Side-chain replacements in a minibinder against a diphthamide synthase domain-containing protein

The target is a diphthamide synthase domain-containing protein from Bacillales.

Target sequence: MDRKKTKVAISWSGGKDGCLALYRTLKNEKEVVCLVSMVSEKYERNHAHGLRLEIVKQQAKALDIPLVMVNSGDDYEQALIQELMKLNEEKGVEEIVFGSLYAEEDRKWNEEVATKAGLKPSFPVWISEGESSQLLKEFITLGFSAVICRASAKVFDPSWASKMLDWEFYKDIHHIKGCCVMGEAGEYHTFVLDGPIFSQKIHLVKSGVVLNSGLWSLDIEDCQLLEKKGEMD

Starting minibinder sequence: MNQLLLDRYQDRLDEEFGDTGHDGMIEDMKELMRNFNLSHFQEQLKELERRAREHGLTDEEIEEYKDFFREFQFERGNDIMK

Backbone model:
Amino acid sequence: MDRKKTKVAISWSGGKDGCLALYRTLKNEKEVVCLVSMVSEKYERNHAHGLRLEIVKQQAKALDIPLVMVNSGDDYEQALIQELMKLNEEKGVEEIVFGSLYAEEDRKWNEEVATKAGLKPSFPVWISEGESSQLLKEFITLGFSAVICRASAKVFDPSWASKMLDWEFYKDIHHIKGCCVMGEAGEYHTFVLDGPIFSQKIHLVKSGVVLNSGLWSLDIEDCQLLEKKGEMD
Amino acid sequence: MNQLLLDRYQDRLDEEFGDTGHDGMIEDMKELMRNFNLSHFQEQLKELERRAREHGLTDEEIEEYKDFFREFQFERGNDIMK
């Protein structure tokens, strides 16, 4: 009797936490049916990360994974629950994967949503708060390439919006007082450009830094998907 | 609750609505945001409208505060799901 892979959906905002969750889910031999991103059609953006919808679509294309966008409207929870129920009924999705790190209140909320939708929740990147440095180190060591797309102006100067998450970033972020090095409290948000699970890499063609609602934001206006050198081997 | 998110939206509320003369409503909005519950948003939106009417706001003004609160909901939900 052949065992079928568990079909999962991945909660998706385009950042490093979701990408790590996706990476670990694929290594755990699960079938990733789609990425699920909550969006505002009114503002044409993923508001938490400030990403234009087309940029998120290009990222999903670079991962070669279908993207499901869910317009929150007036009821974020119900919009999400209804879509997850639909994925279960129509695509056989059994599990919803979240990129939550250590925020217990957020985890509890996500578990309740998953339960209401008839899905098993999973948290493959869940850590204790003291493990944040090790997780960031793992992200960089795995070869992911990411840029800061939002940085709190209460914590950071504008030069941080557009920084790459490299070893220099790793060193520098540890010197920011009161900041979680993984940005779990919203200190910064990221957009992942490349990594071991990417079929193509993302090249930013047009972008600029603006101050928006107390956040230094990298507004990515256009990008190009590029073939990965050496992936032909 | 993410305190950086709360602080940002309280600052925005003051900036965007601070010259309206709606001091009581602005304080009520801050309380609603501090007690925000993503699972009970529709109930909180109804309570927002009830308080706005008690402060004498017009339907157009009420919709502006509701739009602000919807944006807060979206950012809170995205913050949860990372």
């Amino acid at each position: 009797m052949d065992r079928k892979k568990t079909k999962v959906a991945i909660s998706w905002s385009g950042g490093k936490d979701g990408c790590l969750a996706l990476y670990r889910t694929l290594k755990n031999e699960k079938e990733v049916v789609c990425l699920v991103s909550m969006v505002s059609e009114k503002y044409e953006r993923n508001h938490a990360h400030g990403l234009r919808l087309e940029i998120v679509k290009q990222q999903a294309k670079a991962l070669d994974i279908p993207l499901v966008m869910v317009n929150s409207g007036d009821d974020y929870e119900q919009a999400l629950i209804q879509e997850l129920m639909k994925l279960n009924e129509e695509k056989g999705v059994e599990e919803i994967v979240f990129g939550s790190l250590y925020a217990e209140e957020d985890r509890k909320w996500n578990e309740e949503v998953a339960t209401k939708a008839g899905l098993k929740p999973s948290f493959p990147v869940w850590i204790s708060e003291g493990e944040s440095s090790q997780l960031l180190k793992e992200f960089i060591t795995l070869g992911f390439s990411a840029v800061i797309c939002r940085a709190s102006a209460k914590v950071f100067d504008p030069s941080w919006a557009s920084k790459m998450l490299d070893w220099e970033f790793y060193k520098d972020i540890h010197h920011i007082k009161g900041c979680c090095v993984m940005g779990e409290a919203g200190e910064y948000h990221t957009f992942v450009l490349d990594g071991p699970i990417f079929s193509q890499k993302i090249h930013l063609v047009k972008s600029g830094v603006v101050l928006n609602s107390g956040l230094w934001s990298l507004d990515i206006e256009d990008c190009q998907l590029l073939e990965k050198k050496g992936e032909m081997d | 609750m993410n305190q950086l998110l709360l602080d940002r939206y309280q600052d925005r509320l003051d900036e965007e609505f601070g010259d309206t003369g709606h001091d009581g409503m602005i304080e009520d909005m801050k309380e609603l945001m501090r007690n925000f519950n993503l699972s009970h948003f529709q109930e909180q939106l109804k309570e927002l409208e009830r308080r706005a009417r008690e402060h004498g706001l017009t339907d157009e003004e009420i919709e502006e505060y509701k739009d602000f609160f919807r944006e807060f909901q979206f950012e809170r939900g995205n913050d949860i799901m990372k």

All structures and effects described here come from computation, and none has been measured by experiment.

1. The first design makes the replacement R8→Q in the binder's first helix. R8 hydrogen-bonds to the backbone of target S213 and rests against G214 and L215, although it lies near the like-charged R150. Against the working design (the best so far, here the starting sequence), the variant loses heavily on predicted affinity. It yields no reliable model of the complex. Glutamine removes the possible repulsion but may be too short to preserve arginine's contacts.

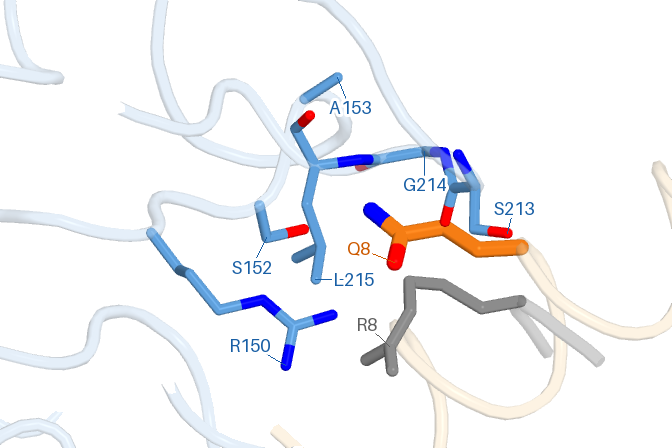
R8→Q overlaid on the earlier pose near target R150, S213, G214 and L215, with the old side chain gray, the new one orange and target residues blue. Only one of the repeated predictions is pictured each time, with dashes for its possible hydrogen bonds; the description keeps to bonds found in a majority of the models.

2. R8→L places a hydrophobic side chain at the same binder position, where arginine lies along target S213 to L215. With this replacement, predicted affinity falls sharply, and again no binding arrangement is modelled with confidence. Since neither a polar nor a nonpolar substitute serves, the site probably needs arginine's combination of reach and hydrogen bonding. R8 stays.

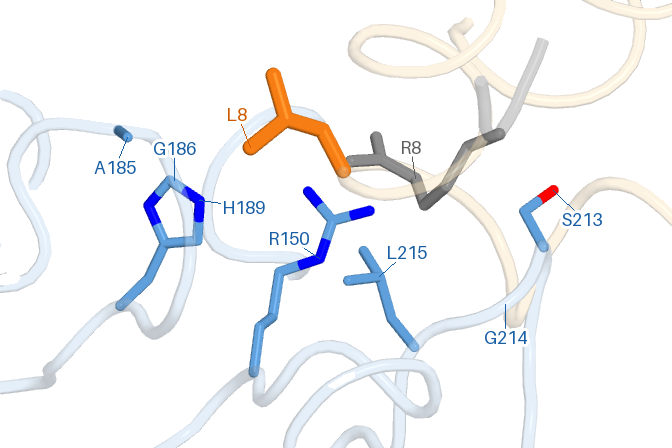
R8→L overlaid on the earlier pose near target R150, S213, G214 and L215.

3. Here R70→K is examined, in the binder's fourth helix, where R70 lies against target D74 and forms a salt bridge with it. Predicted binding is greatly diminished, and the variant cannot be placed reliably on the target. Lysine keeps the charge, so charge alone seems insufficient. The broad, flat end of arginine may make a contact that lysine cannot reproduce.

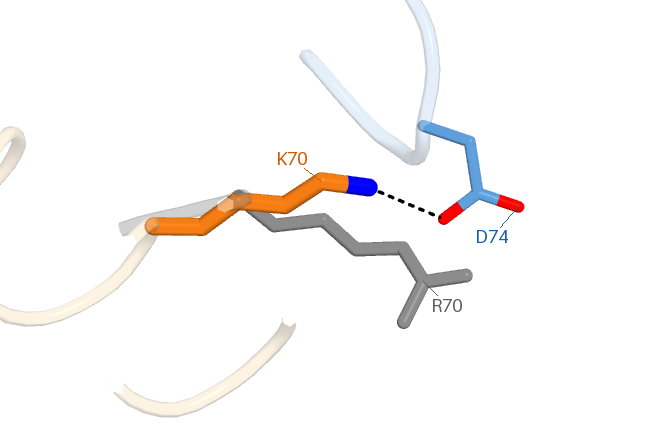
R70→K beside target D74.

4. L38→F enlarges a binder loop residue that touches target Y76 and W109. Against the working design, this variant wins on predicted affinity by a wide margin. F38 keeps both aromatic neighbours and also reaches target E77. Binder S39 gains a backbone hydrogen bond to E77 while losing its bond to W109, and binder E71 and Q73 settle against target Y43 and D75, respectively. The ring plausibly covers this aromatic patch more fully, and F38 enters the working design.

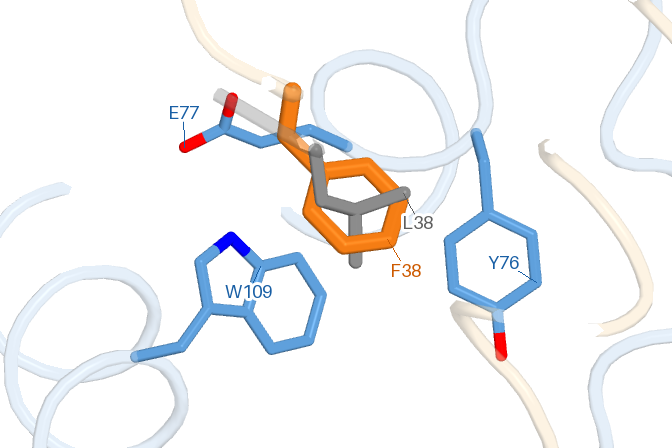
L38→F among target Y76, E77 and W109.

5. D67→H/D79→E alters two acidic residues of the fourth helix. Binder D67 forms a salt bridge with target K42, and binder D79 sits near the like-charged target D106. Where the pair is introduced, predicted affinity drops steeply, and no dependable complex emerges. Histidine would probably give up the salt bridge, and glutamate could carry its charge closer to D106, but the effects cannot be separated.

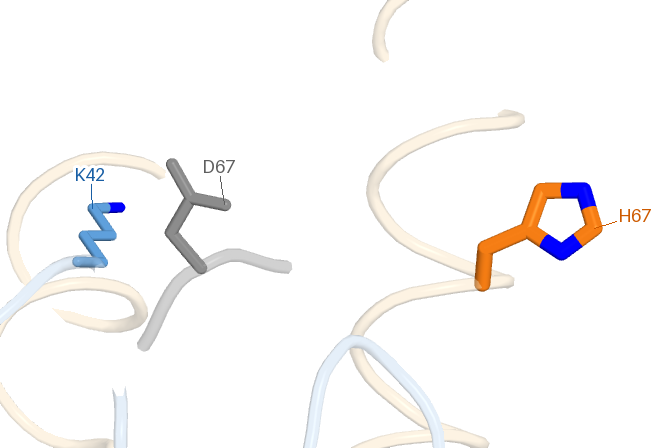
D67→H, from the D67→H/D79→E design, overlaid on the earlier pose beside target K42.

6. This design tests N2→S in the binder's N-terminal loop, where N2 hydrogen-bonds to the backbone of target A185. Modelled binding is much weakened. Serine keeps that bond, so the local contacts do not explain the result. Further away, binder F38, Q73 and N78 lose contacts with target E77, D75 and Y76, respectively, while others form, which suggests a shift across the interface.

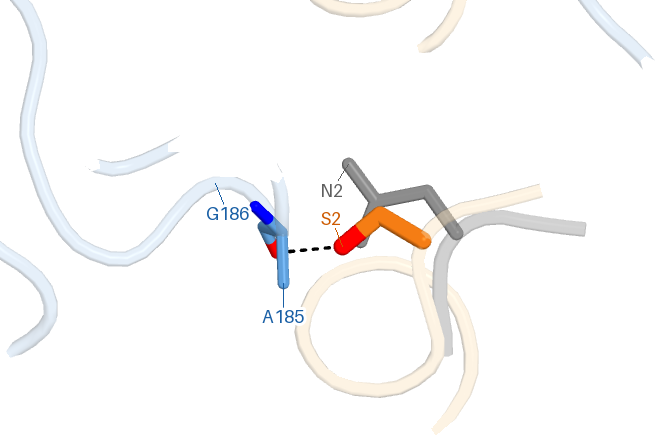
N2→S beside target A185 and G186.

7. E75→Q neutralises a residue in the binder's fourth helix that forms a salt bridge with target R150 and both touches and hydrogen-bonds to target H47. The variant falls far behind the working design on predicted affinity. Q75 only grazes H47, A48 and R150, and binder F38 and S39 lose contacts with target E77. Because glutamine is nearly the same shape as glutamate, the missing negative charge is the likely cause.

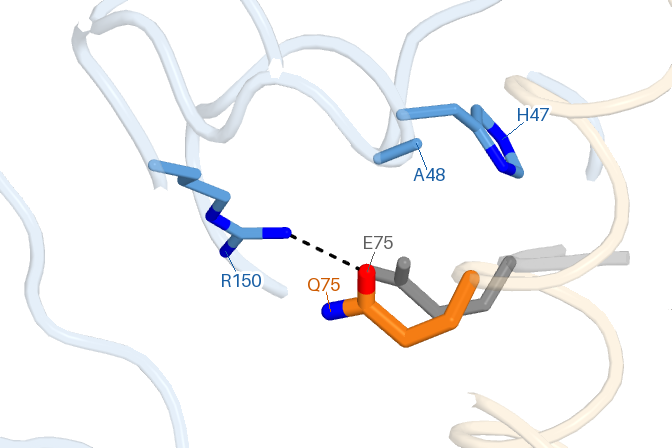
E75→Q near target H47, A48 and R150.

8. M1→K changes the binder's first residue, which makes a backbone hydrogen bond with target E105. With lysine there, computed affinity declines markedly. K1 does form a salt bridge with E105, but binder N2 loses its bond to the backbone of target A185, and binder F38 parts from target E77. The new charge pair may come at the price of displacing the N-terminal loop, and M1 is retained.

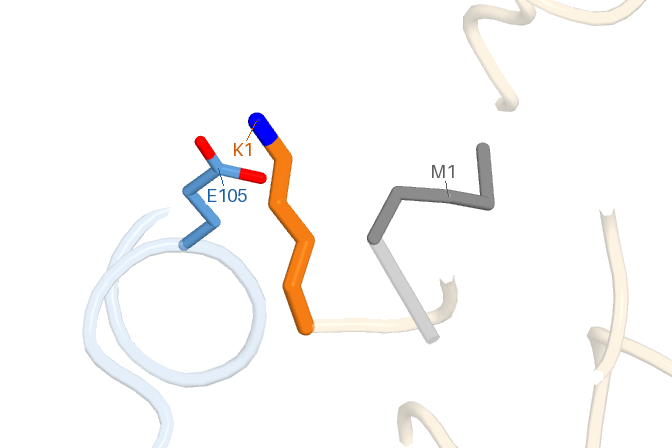
M1→K beside target E105, with the earlier binder overlaid on the new pose.

9. Here I80→M is examined, near the end of the fourth helix, where I80 rests against target D106 and W109. Predicted binding is enhanced. M80 keeps both contacts, extends to target E105 and makes a backbone hydrogen bond with target N110. A longer, more flexible side chain probably follows the surface of this target helix better than branched isoleucine. The backbone bond is a weaker explanation, since it also appears in several poorer designs. M80 joins F38 in the working design.

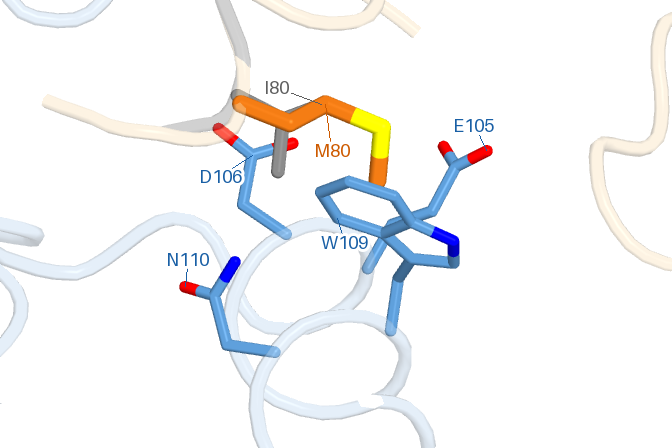
I80→M against target E105, D106, W109 and N110.

10. K82→V replaces the binder's C-terminal residue, which in the working design makes only glancing contact with target S13, D17, H49, G99, S100 and E184. The variant loses by a large margin on predicted affinity. V82 merely brushes S13 and H49, and contacts with target E77 and the backbone of D74 disappear elsewhere. Lysine's charge may matter near the acidic D17 and E184 even without close contact, a reading supported by its salt bridge with E184 in the starting model.

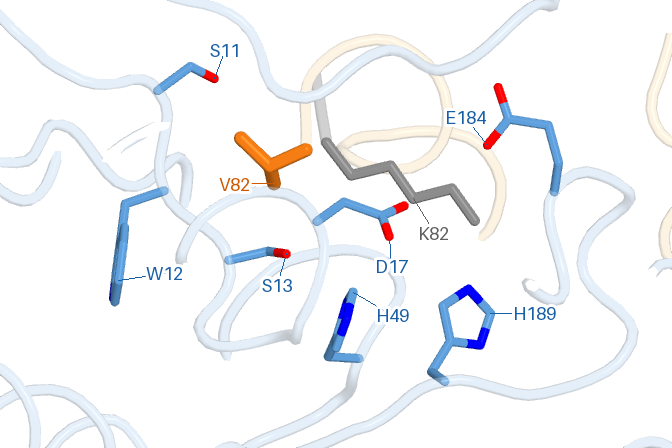
K82→V near target S13, D17, H49 and E184.

11. D11→V replaces an aspartate in the binder's first helix that forms a salt bridge with target K154. Where this change is made, predicted affinity falls a long way, and the model gives no trustworthy placement. Valine cannot pair with lysine and is also a poor helix former, and either property could contribute.

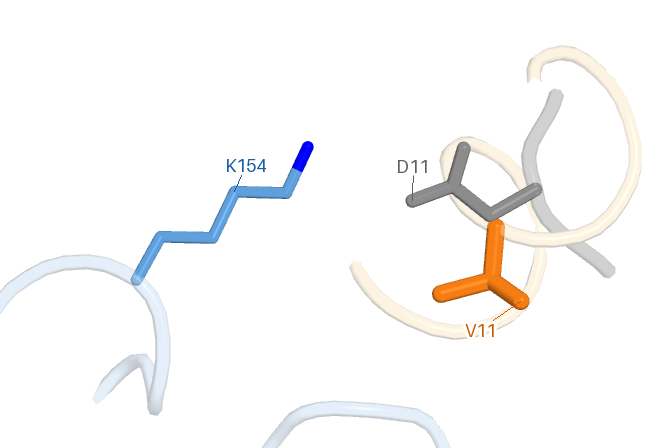
D11→V overlaid on the earlier pose beside target K154.

12. This design combines E75→T/N78→Y in the fourth helix. Binder E75 pairs with target R150, while binder N78 touches target A48 and Y76 and hydrogen-bonds to the latter. Modelled binding is severely diminished, with no convincing complex. Losing the charge at position 75 could be enough, as design 7 suggests. Tyrosine may also crowd the space around position 78, but its own effect is not isolated.

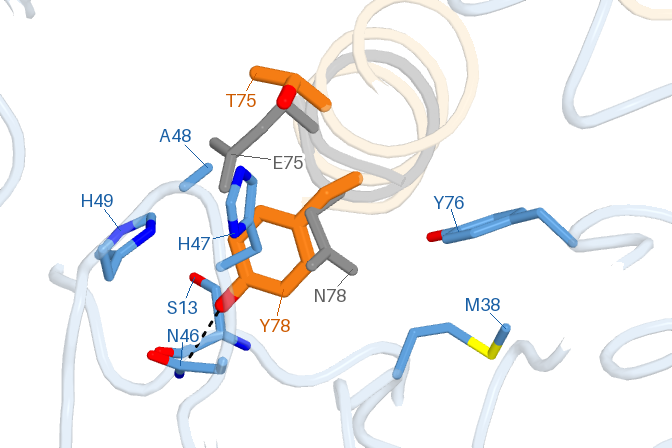
N78→Y, from the E75→T/N78→Y design, near target H47, A48, H49 and Y76.

13. F74→Y adds a hydroxyl to a ring in the fourth helix that nestles among target M38, V39, S40, S72 and Y76. Against the working design, the variant loses badly on predicted affinity. Y74 hydrogen-bonds to the backbone of target R45 and H47 and touches V39, S40 and H47, but it leaves M38, S72 and Y76. Satisfying the hydroxyl appears to draw the ring out of its seat, and the new bonds evidently do not repay the lost packing.

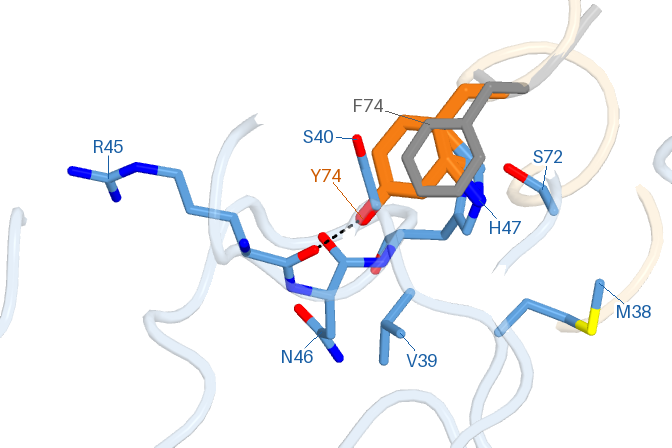
F74→Y among target M38, V39, S40, R45, H47 and S72.

14. F41→L shrinks a residue in the binder's third helix that has only marginal contact with target D74. With leucine there, predicted affinity drops sharply, and the complex is no longer modelled reliably. So slight a contact does not account for the loss. F41 may instead support the binder's own fold.

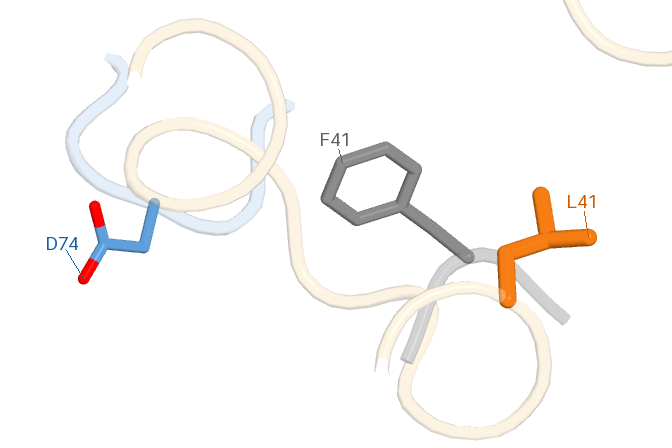
F41→L overlaid on the earlier pose near target D74.

15. Here D79→N is examined, removing the binder's negative charge close to target D106. Predicted binding is strongly reduced. N79 makes only faint contact with target D106, G186 and H189, and binder F38, S39 and Q73 lose contacts around target E77 and D74, although hydrogen bonds form elsewhere. The local chemistry offers no clear reason, but the apparent repulsion is evidently a poor guide to what should be replaced. D79 stays.

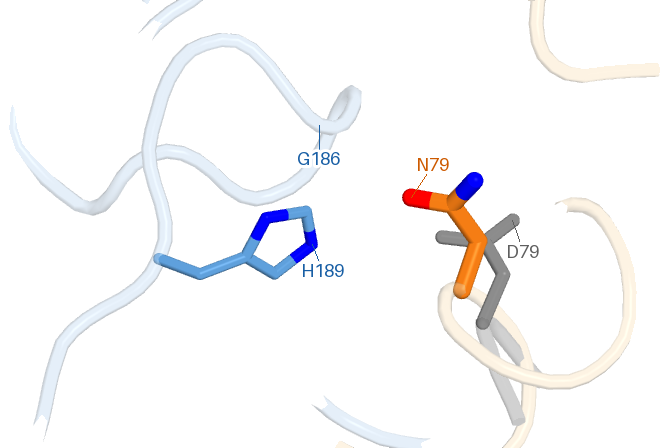
D79→N near target G186 and H189.

16. F38→L/R70→Y restores the binder's original loop leucine and puts an aromatic ring in the fourth helix. In the working design, F38 touches target Y76, E77 and W109, and R70 forms a salt bridge with target D74. The variant wins on predicted affinity and becomes the working design. L38 keeps Y76 and W109 but not E77, and Y70 lies against D74 with no salt bridge. Binder Q73 loses its bond to the backbone of D74, and binder M80 no longer reaches target E105. A flat group against D74 may matter more than a charge, which would also fit the result with lysine. Neither replacement is tested alone in this background, however, so the gain belongs to the pair.

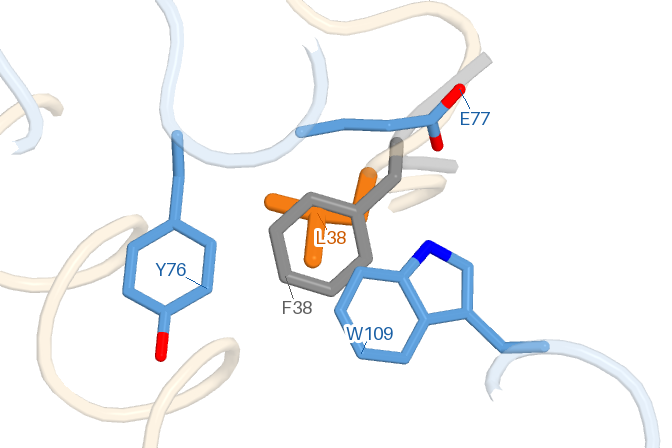
F38→L, from the F38→L/R70→Y design, among target Y76, E77 and W109.

Design 16 is the best overall. It differs from the starting binder only by R70→Y/I80→M, has a confidently modelled interface and is predicted to bind far better.

Final sequence: MNQLLLDRYQDRLDEEFGDTGHDGMIEDMKELMRNFNLSHFQEQLKELERRAREHGLTDEEIEEYKDFFYEFQFERGNDMMK

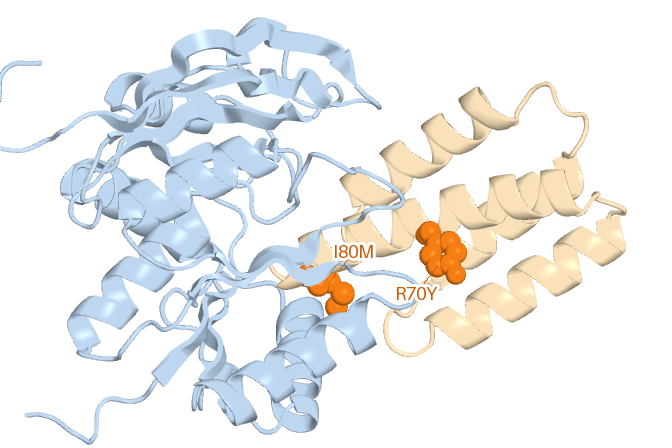
The whole final complex, with the target pale blue, the binder pale orange and the side chains that differ from the start shown as orange spheres.

For this target, the predictions favor an interface built on the binder's fourth helix, with close packing around target Y76 and W109. Binder position 74 suits phenylalanine, without a hydroxyl, and position 80 suits flexible methionine better than isoleucine. Position 38 is served by a hydrophobic residue: phenylalanine is preferred alongside R70, while leucine accompanies Y70 in the best design. Binder M81 and N78 also lie against target Y76, although neither is varied alone.

Around this core, the predictions favor specific polar partners. These are acidic binder residues at 75 and 11 for target R150 and K154, arginine at 8 along target S213 to L215, and lysine at 82, which pairs with target D106 and E184 in the final model. They argue against neutralising these residues, putting lysine at 70, or disturbing binder M1, N2, F41 and D79, whose roles are less clear. A new salt bridge or hydrogen bond that displaces existing contacts is best avoided, and removing a nearby like charge does not in itself improve predicted binding.